Editing a nanobody against a DUF4286 domain

A glycine lies exposed on one of the target's helices, and its lack of a side chain leaves room for a binder to lie close against the backbone. Around it are leucines, acidic residues, a loop and a strand. The target is a DUF4286 domain-containing protein from a Flammeovirgaceae bacterium, and the binder is a 118-residue nanobody.

Target sequence: MFVYNITFNVEPPIESEWLKWMKNEHILDILGTQHFTEYRILRLINEHPDASGTTYAVQFTATNIVHVQQYLSNQGTILQNELRAKFGEKVLSFTTLLEEI

Starting nanobody: QVQLQESGGGLVQAGGSLRLSCAASGYTLSKGLVGWYRQAPGKEREFVAAINSLGGTTYADSVKGRFTISRDNAKNTVYLQMNSLKPEDTAVYYCAAYVFTPGPVRYWGQGTQVTVSS

Every structure and binding effect described here comes from computation, with nothing measured. Numbering runs sequentially along each chain, without an antibody scheme. Each step edits the nanobody and is compared with the reference, the best design up to that point.

At the start, the nanobody's L33 (CDR1) and F100 (CDR3) flank that glycine, the target's G32. CDR2 follows the target's loop and strand from Q34 to Y39, while CDR3 reaches the acidic E25 and D29 and a second helix bearing L79. Framework residues Y37 and F47 hydrogen-bond to the target's N24.

Step 1 combines L54G in CDR2 with F100Y and P104L in CDR3. Predicted affinity falls sharply. In the reference, L54 rests on the target's Q34, H35 and T37, and both F100 and P104 touch its L79. The variant cannot be placed reliably, so the responsible edit is unknown.

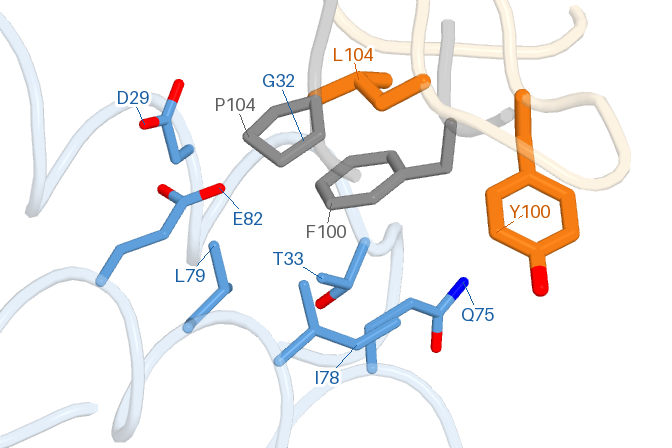
P104L and F100Y overlaid on the reference pose near target D29, G32 and L79, with old side chains gray, new ones orange and target residues blue. Dashes in these pictures mark polar contacts in a single prediction; the text goes by what most predictions agree on, which may be fewer bonds.

Step 2 makes N52R and L54Y in CDR2 and P102F in CDR3. The variant is far inferior by the score. N52 had hydrogen-bonded to the backbone of target F36, and P102 had grazed target I78. All three replacements are larger and may crowd the interface, but there is no dependable pose to check.

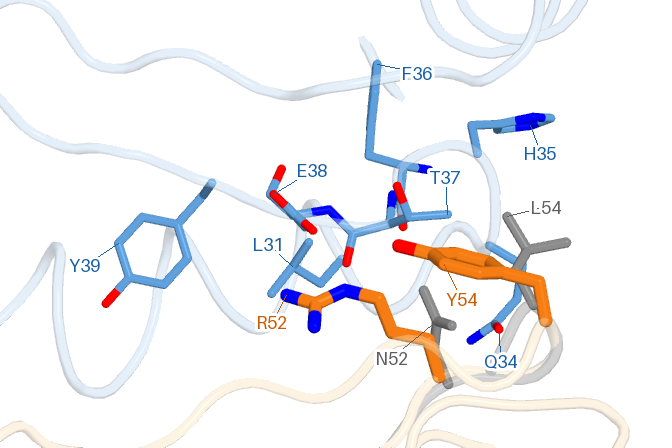
L54Y and N52R overlaid on the reference pose beside target Q34, H35, F36 and T37.

Step 3 tries T58F in CDR2. Predicted affinity rises steeply, and this becomes the reference. The threonine touched the target's L31 and Y39, and the phenylalanine keeps both while extending to T37 and E38. The nanobody's L54 also reaches target H67. A flat, nonpolar ring probably covers this patch of helix and strand more fully than a small polar side chain.

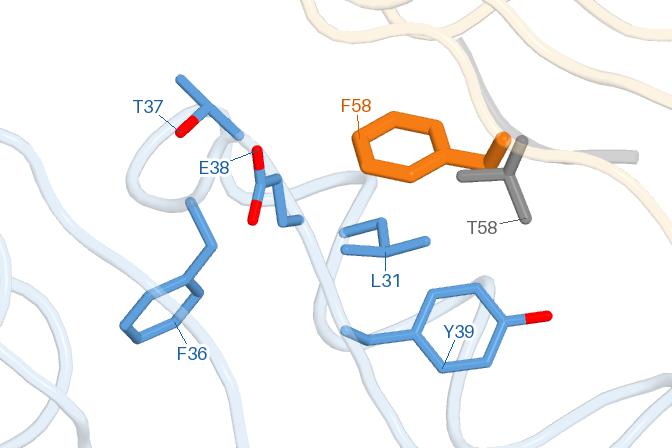
T58F with target L31, T37, E38 and Y39.

Step 4 introduces G56I, also in CDR2. Predicted affinity is about unchanged, so the edit is set aside. Isoleucine settles against target T37, which glycine only brushed, and the nanobody's K31 gains a backbone hydrogen bond to target Q34. However, its N52 loses the bond to target F36, L33 leaves target L28, and S53 fits less closely against Q34. Gains and losses seem to cancel.

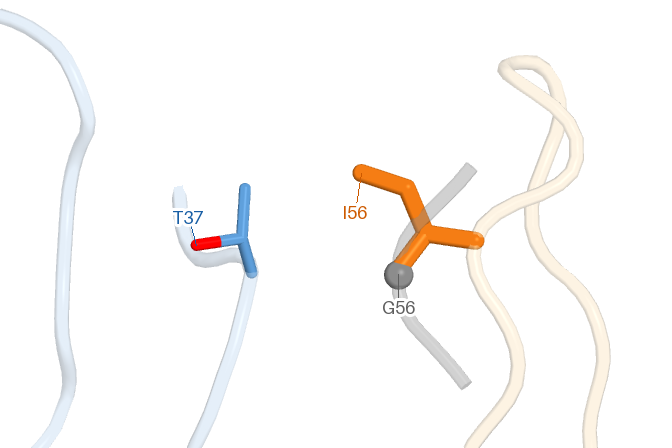
G56I beside target T37.

Step 5 enlarges the CDR2 ring with F58W. The result is expected to be a much weaker binder. Tryptophan touches the same target residues as phenylalanine, and the only loss is the nanobody's S53 easing off target Q34. The contacts hardly explain so large a drop, though the bigger ring may fit with strain.

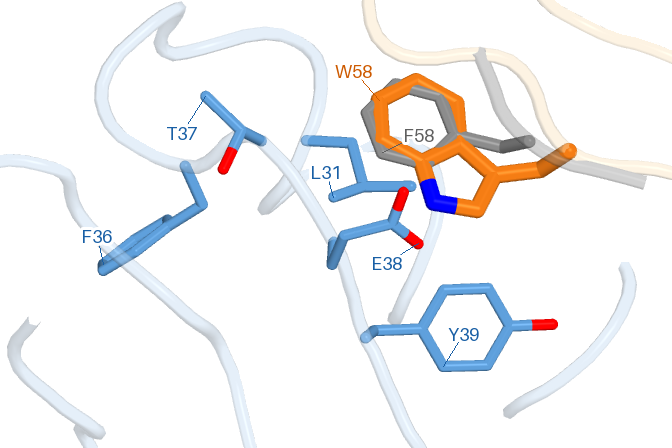
F58W against target L31, T37, E38 and Y39.

Step 6 brings together G32R in CDR1, S53T in CDR2 and Y98R in CDR3. By the model, this variant is less likely to bind. R98 stays on target L28 and adds a salt bridge to D29, but the nanobody's R106 loses its own bridge to D29 and its bond to E25, suggesting that the arginines compete. L33 also leaves target L28, while positions 32 and 53 keep their contacts with target Q34.

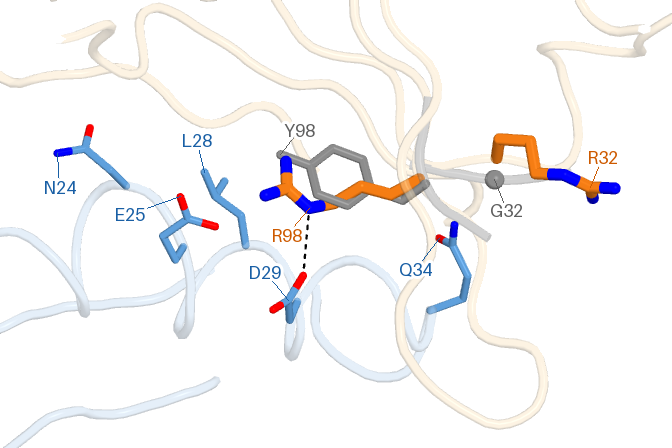
Y98R and G32R with target E25, L28, D29 and Q34.

Step 7 makes the single CDR3 edit P104T. Predicted affinity falls a long way. Proline lay against the target's D29, L79 and E82, whereas threonine only skims D29, and the nanobody's F100 slips off target G32. The proline ring plausibly both fills the space between the helices and holds CDR3 in shape.

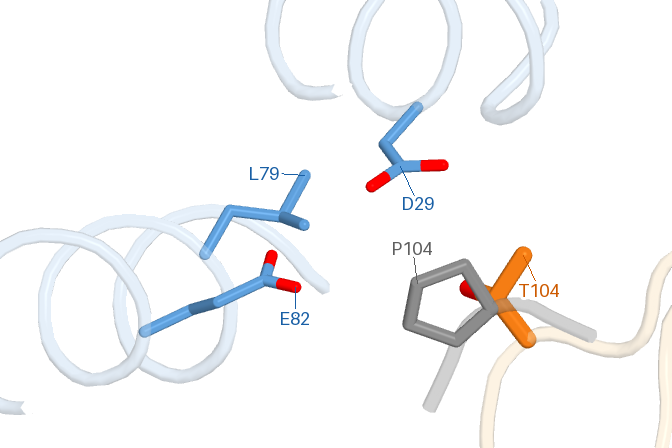
P104T near target D29, L79 and E82.

Step 8 joins S53T and G56H in CDR2 with P104K. The combination is inferior by the score. K104 forms salt bridges with target D29 and E82 but leaves L79, and H56 bonds to the backbone of target T37. Meanwhile T53 loses the hydrogen bonds to target Q34, and its neighbours N52 and L54 also loosen from the target's loop. The new polar contacts apparently do not repay these losses.

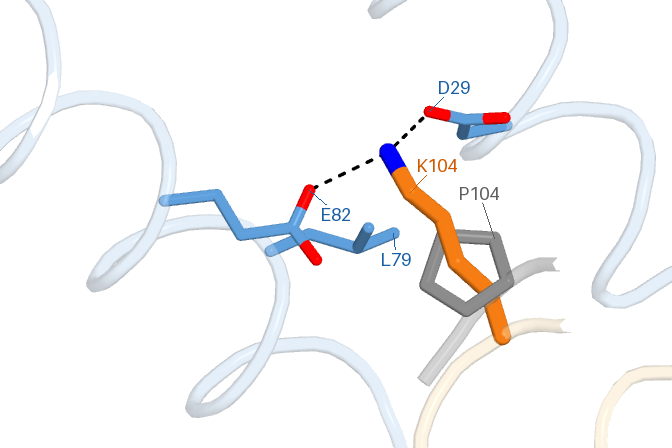
P104K with target D29, L79 and E82.

Step 9 applies F58L, Y98A and R106S. Binding becomes far less likely, by the model, and no trustworthy pose emerges. The edits remove the ring over target L31 and Y39, the ring on L28, and the charge paired with D29. Any of these losses could matter.

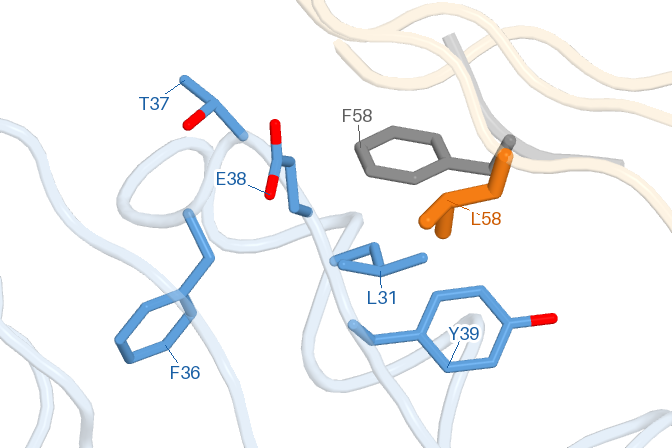
F58L overlaid on the reference pose at target L31, T37 and Y39.

Step 10 combines G56I, F100Y and R106K. Predicted affinity rises, and all three edits enter the reference. Y100 stays over target G32 and T33 and, although it leaves L79, adds a hydrogen bond to the backbone of D29. K106 forms salt bridges with both target E25 and D29, where arginine bridged only D29. I56 meets target T37, and the surrounding shifts of step 4 recur. Since G56I alone was neutral, the CDR3 edits are the likelier source of the gain, though they cannot be separated.

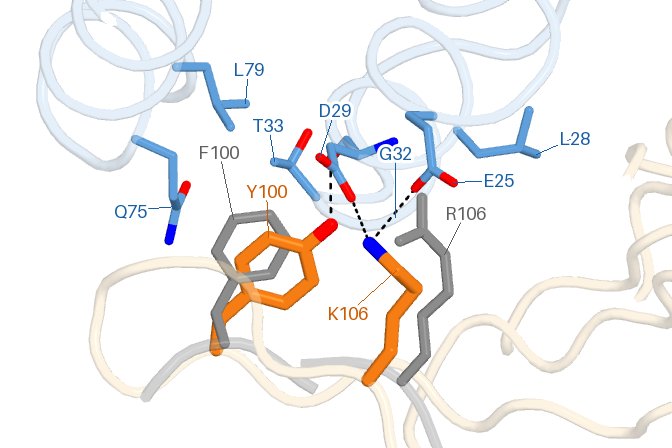
F100Y and R106K with target E25, D29, G32 and T33.

Step 11 introduces I56R in CDR2 with Y98E and G103D in CDR3. The variant is expected to bind much more weakly, and its position on the target is uncertain. I56 had rested on target T37, Y98 on L28, and G103 lightly on I78. Two new acids may be repelled by the target's E25, D29 and E82.

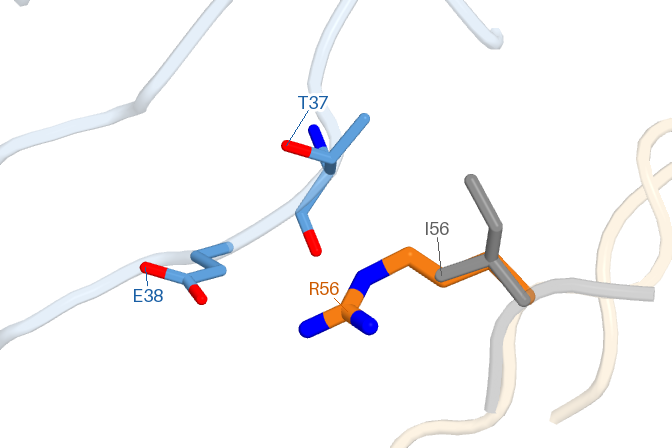
I56R overlaid on the reference pose near target T37 and E38.

Step 12 makes G32N in CDR1 with Y98L and Y100H in CDR3. Predicted affinity falls. H100 keeps the backbone bond to target D29 and also touches Q75 and L79, while N32, like the glycine, only grazes target Q34. L98 shifts from target L28 to D29 and G32. Uncovering that leucine may be the cost, but no edit is isolated here.

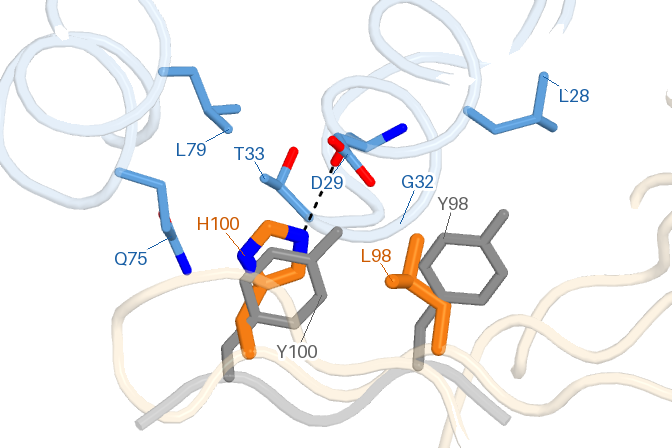
Y100H and Y98L with target L28, D29, G32 and L79.

Step 13 tests L33F in CDR1. This variant is superior by the score and takes over as the reference. The leucine touched only target G32, whereas phenylalanine spans L28, L31, G32 and Q34. The nanobody's Y100 also gains a hydrogen bond to the backbone of target T33. The ring probably uses the space above the glycine to reach the nonpolar leucines beside it.

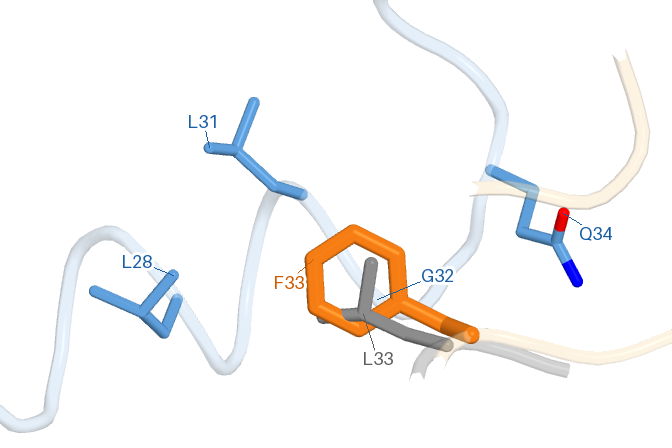
L33F over target L28, L31, G32 and Q34.

Step 14 combines G32L and F33W in CDR1 with Y100R. Predicted affinity drops steeply. The edits replace both rings lying on target G32 and remove the tyrosine hydroxyl near the backbone of target D29 and T33. Crowding is a possible cause, but no reliable pose is available to confirm it.

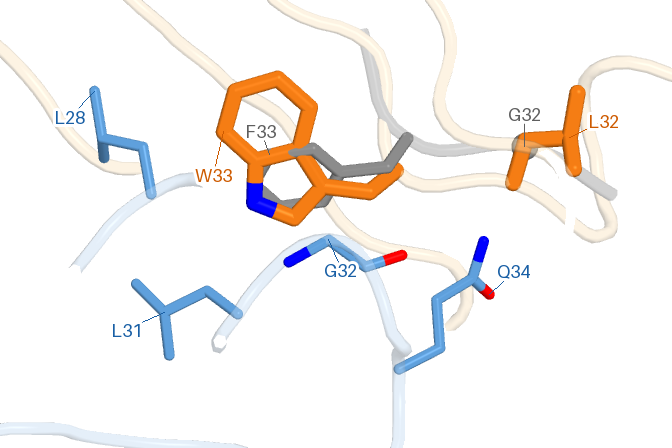
F33W and G32L overlaid on the reference pose by target L28, L31, G32 and Q34.

Step 15 brings in K31Y in CDR1, Y100H and P104K. A much weaker binder is expected. Y31 preserves the bond to target Q34, which uses the backbone. H100, unlike in step 12, makes no lasting contact, and K104 again trades target L79 for salt bridges to D29 and E82. Losing the proline may have unsettled the loop that carries the histidine.

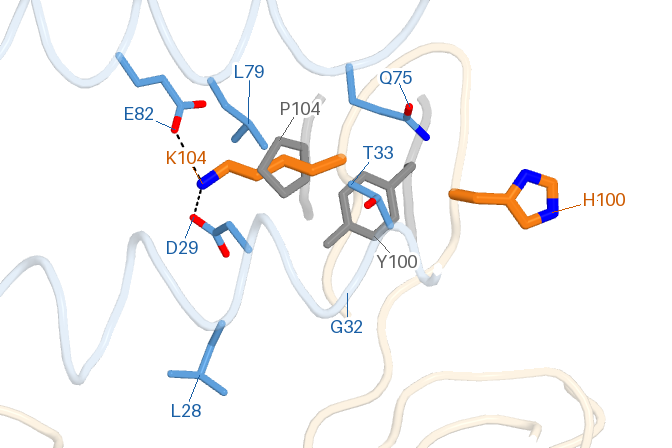
Y100H and P104K with target D29, G32, L79 and E82.

Step 16 makes F33L, S53L and P104R. The variant is markedly inferior by the score. L33 gives up target L28 and Q34, reversing the edit of step 13, and L53 touches target Q34 without serine's hydrogen bonds. R104 pairs with target D29 and E82 but leaves L79, and the nanobody's P102 comes away from target I78. Once more, added salt bridges do not appear to offset lost fit.

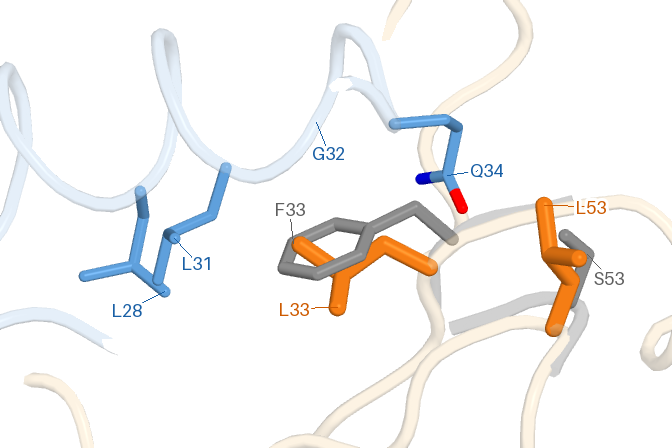
F33L and S53L with target L28, L31, G32 and Q34.

Step 17 applies K31L, F58I and Y59S. By the model, it is much less likely to bind. L31 of the nanobody keeps the backbone bond to target Q34. I58 retains target L31 and Y39 but misses T37, and S59 loses tyrosine's faint contact with Y39. Given step 3, the missing ring at 58 is a reasonable suspect.

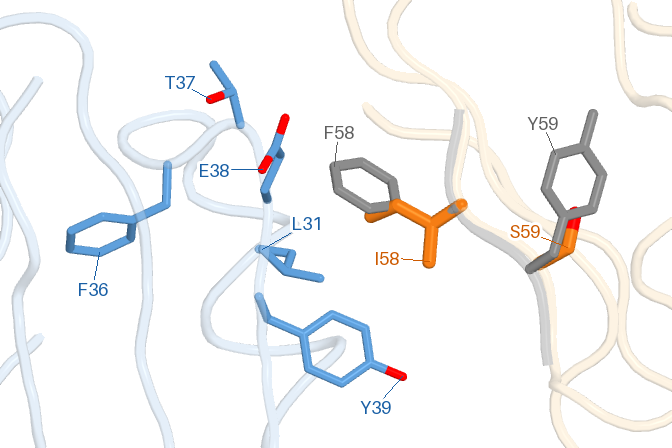
F58I and Y59S near target L31, T37 and Y39.

Step 18 tries Y59I alone in CDR2. Predicted affinity holds about level, and the reference is retained. The light contact with target Y39 disappears at no evident cost. This suggests that the tyrosine contributes little, and adds to the suspicion on F58I in step 17.

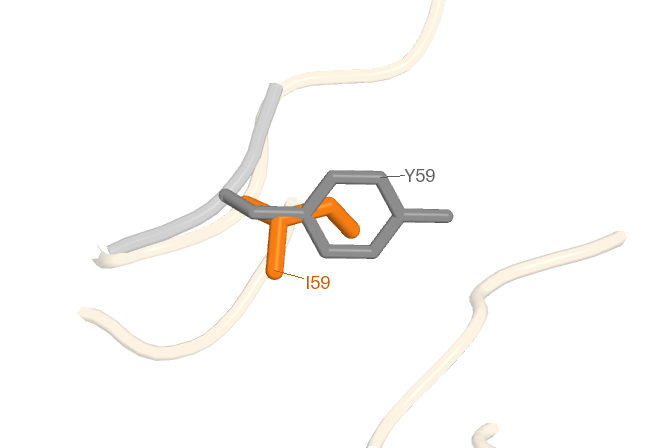
Y59I, with no target residue near enough to be drawn.

Step 19 combines F33Y, F58M and Y98F. Predicted affinity falls heavily, and the complex cannot be modelled with confidence. All three positions had covered target L28 or L31. Adding a hydroxyl, replacing a ring with a flexible chain and removing a hydroxyl look like mild changes, but together they appear to be poorly tolerated.

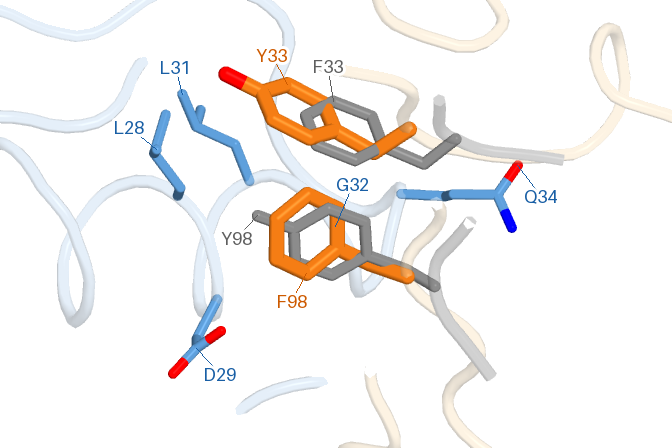
F33Y and Y98F overlaid on the reference pose at target L28, D29, L31 and G32.

The best design is the reference from step 13, carrying L33F, G56I, T58F, F100Y and R106K. It is expected to be a much stronger binder than the starting nanobody, and its interface is modelled with confidence.

Final nanobody: QVQLQESGGGLVQAGGSLRLSCAASGYTLSKGFVGWYRQAPGKEREFVAAINSLGITFYADSVKGRFTISRDNAKNTVYLQMNSLKPEDTAVYYCAAYVYTPGPVKYWGQGTQVTVSS

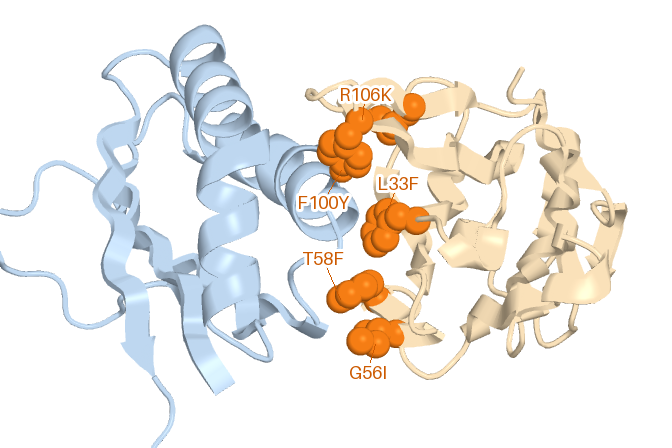
The final complex, with the target pale blue, the nanobody pale orange and the side chains changed from the start as orange spheres.

For this target, the predictions favor aromatic rings over the surface formed by its L28, L31, G32 and Y39. Phenylalanine at nanobody positions 33 and 58 has the clearest support, each from a single edit, with Y98 and framework F47 also covering target L28. Proline at 104 is favored between the helices. Around this core, the best design uses tyrosine at 100 to bond to the target's helix backbone, serine at 53 to bond to its Q34, and lysine at 106 to pair with its E25 and D29, although none of these was tested alone. Position 56 accepts glycine or isoleucine, and 59 tyrosine or isoleucine.

The predictions argue against tryptophan at 58 and threonine at 104. More tentatively, because the evidence comes from combined edits, they disfavor acids in CDR3, non-aromatic side chains at 58, and trading Y98 or P104 for extra salt bridges.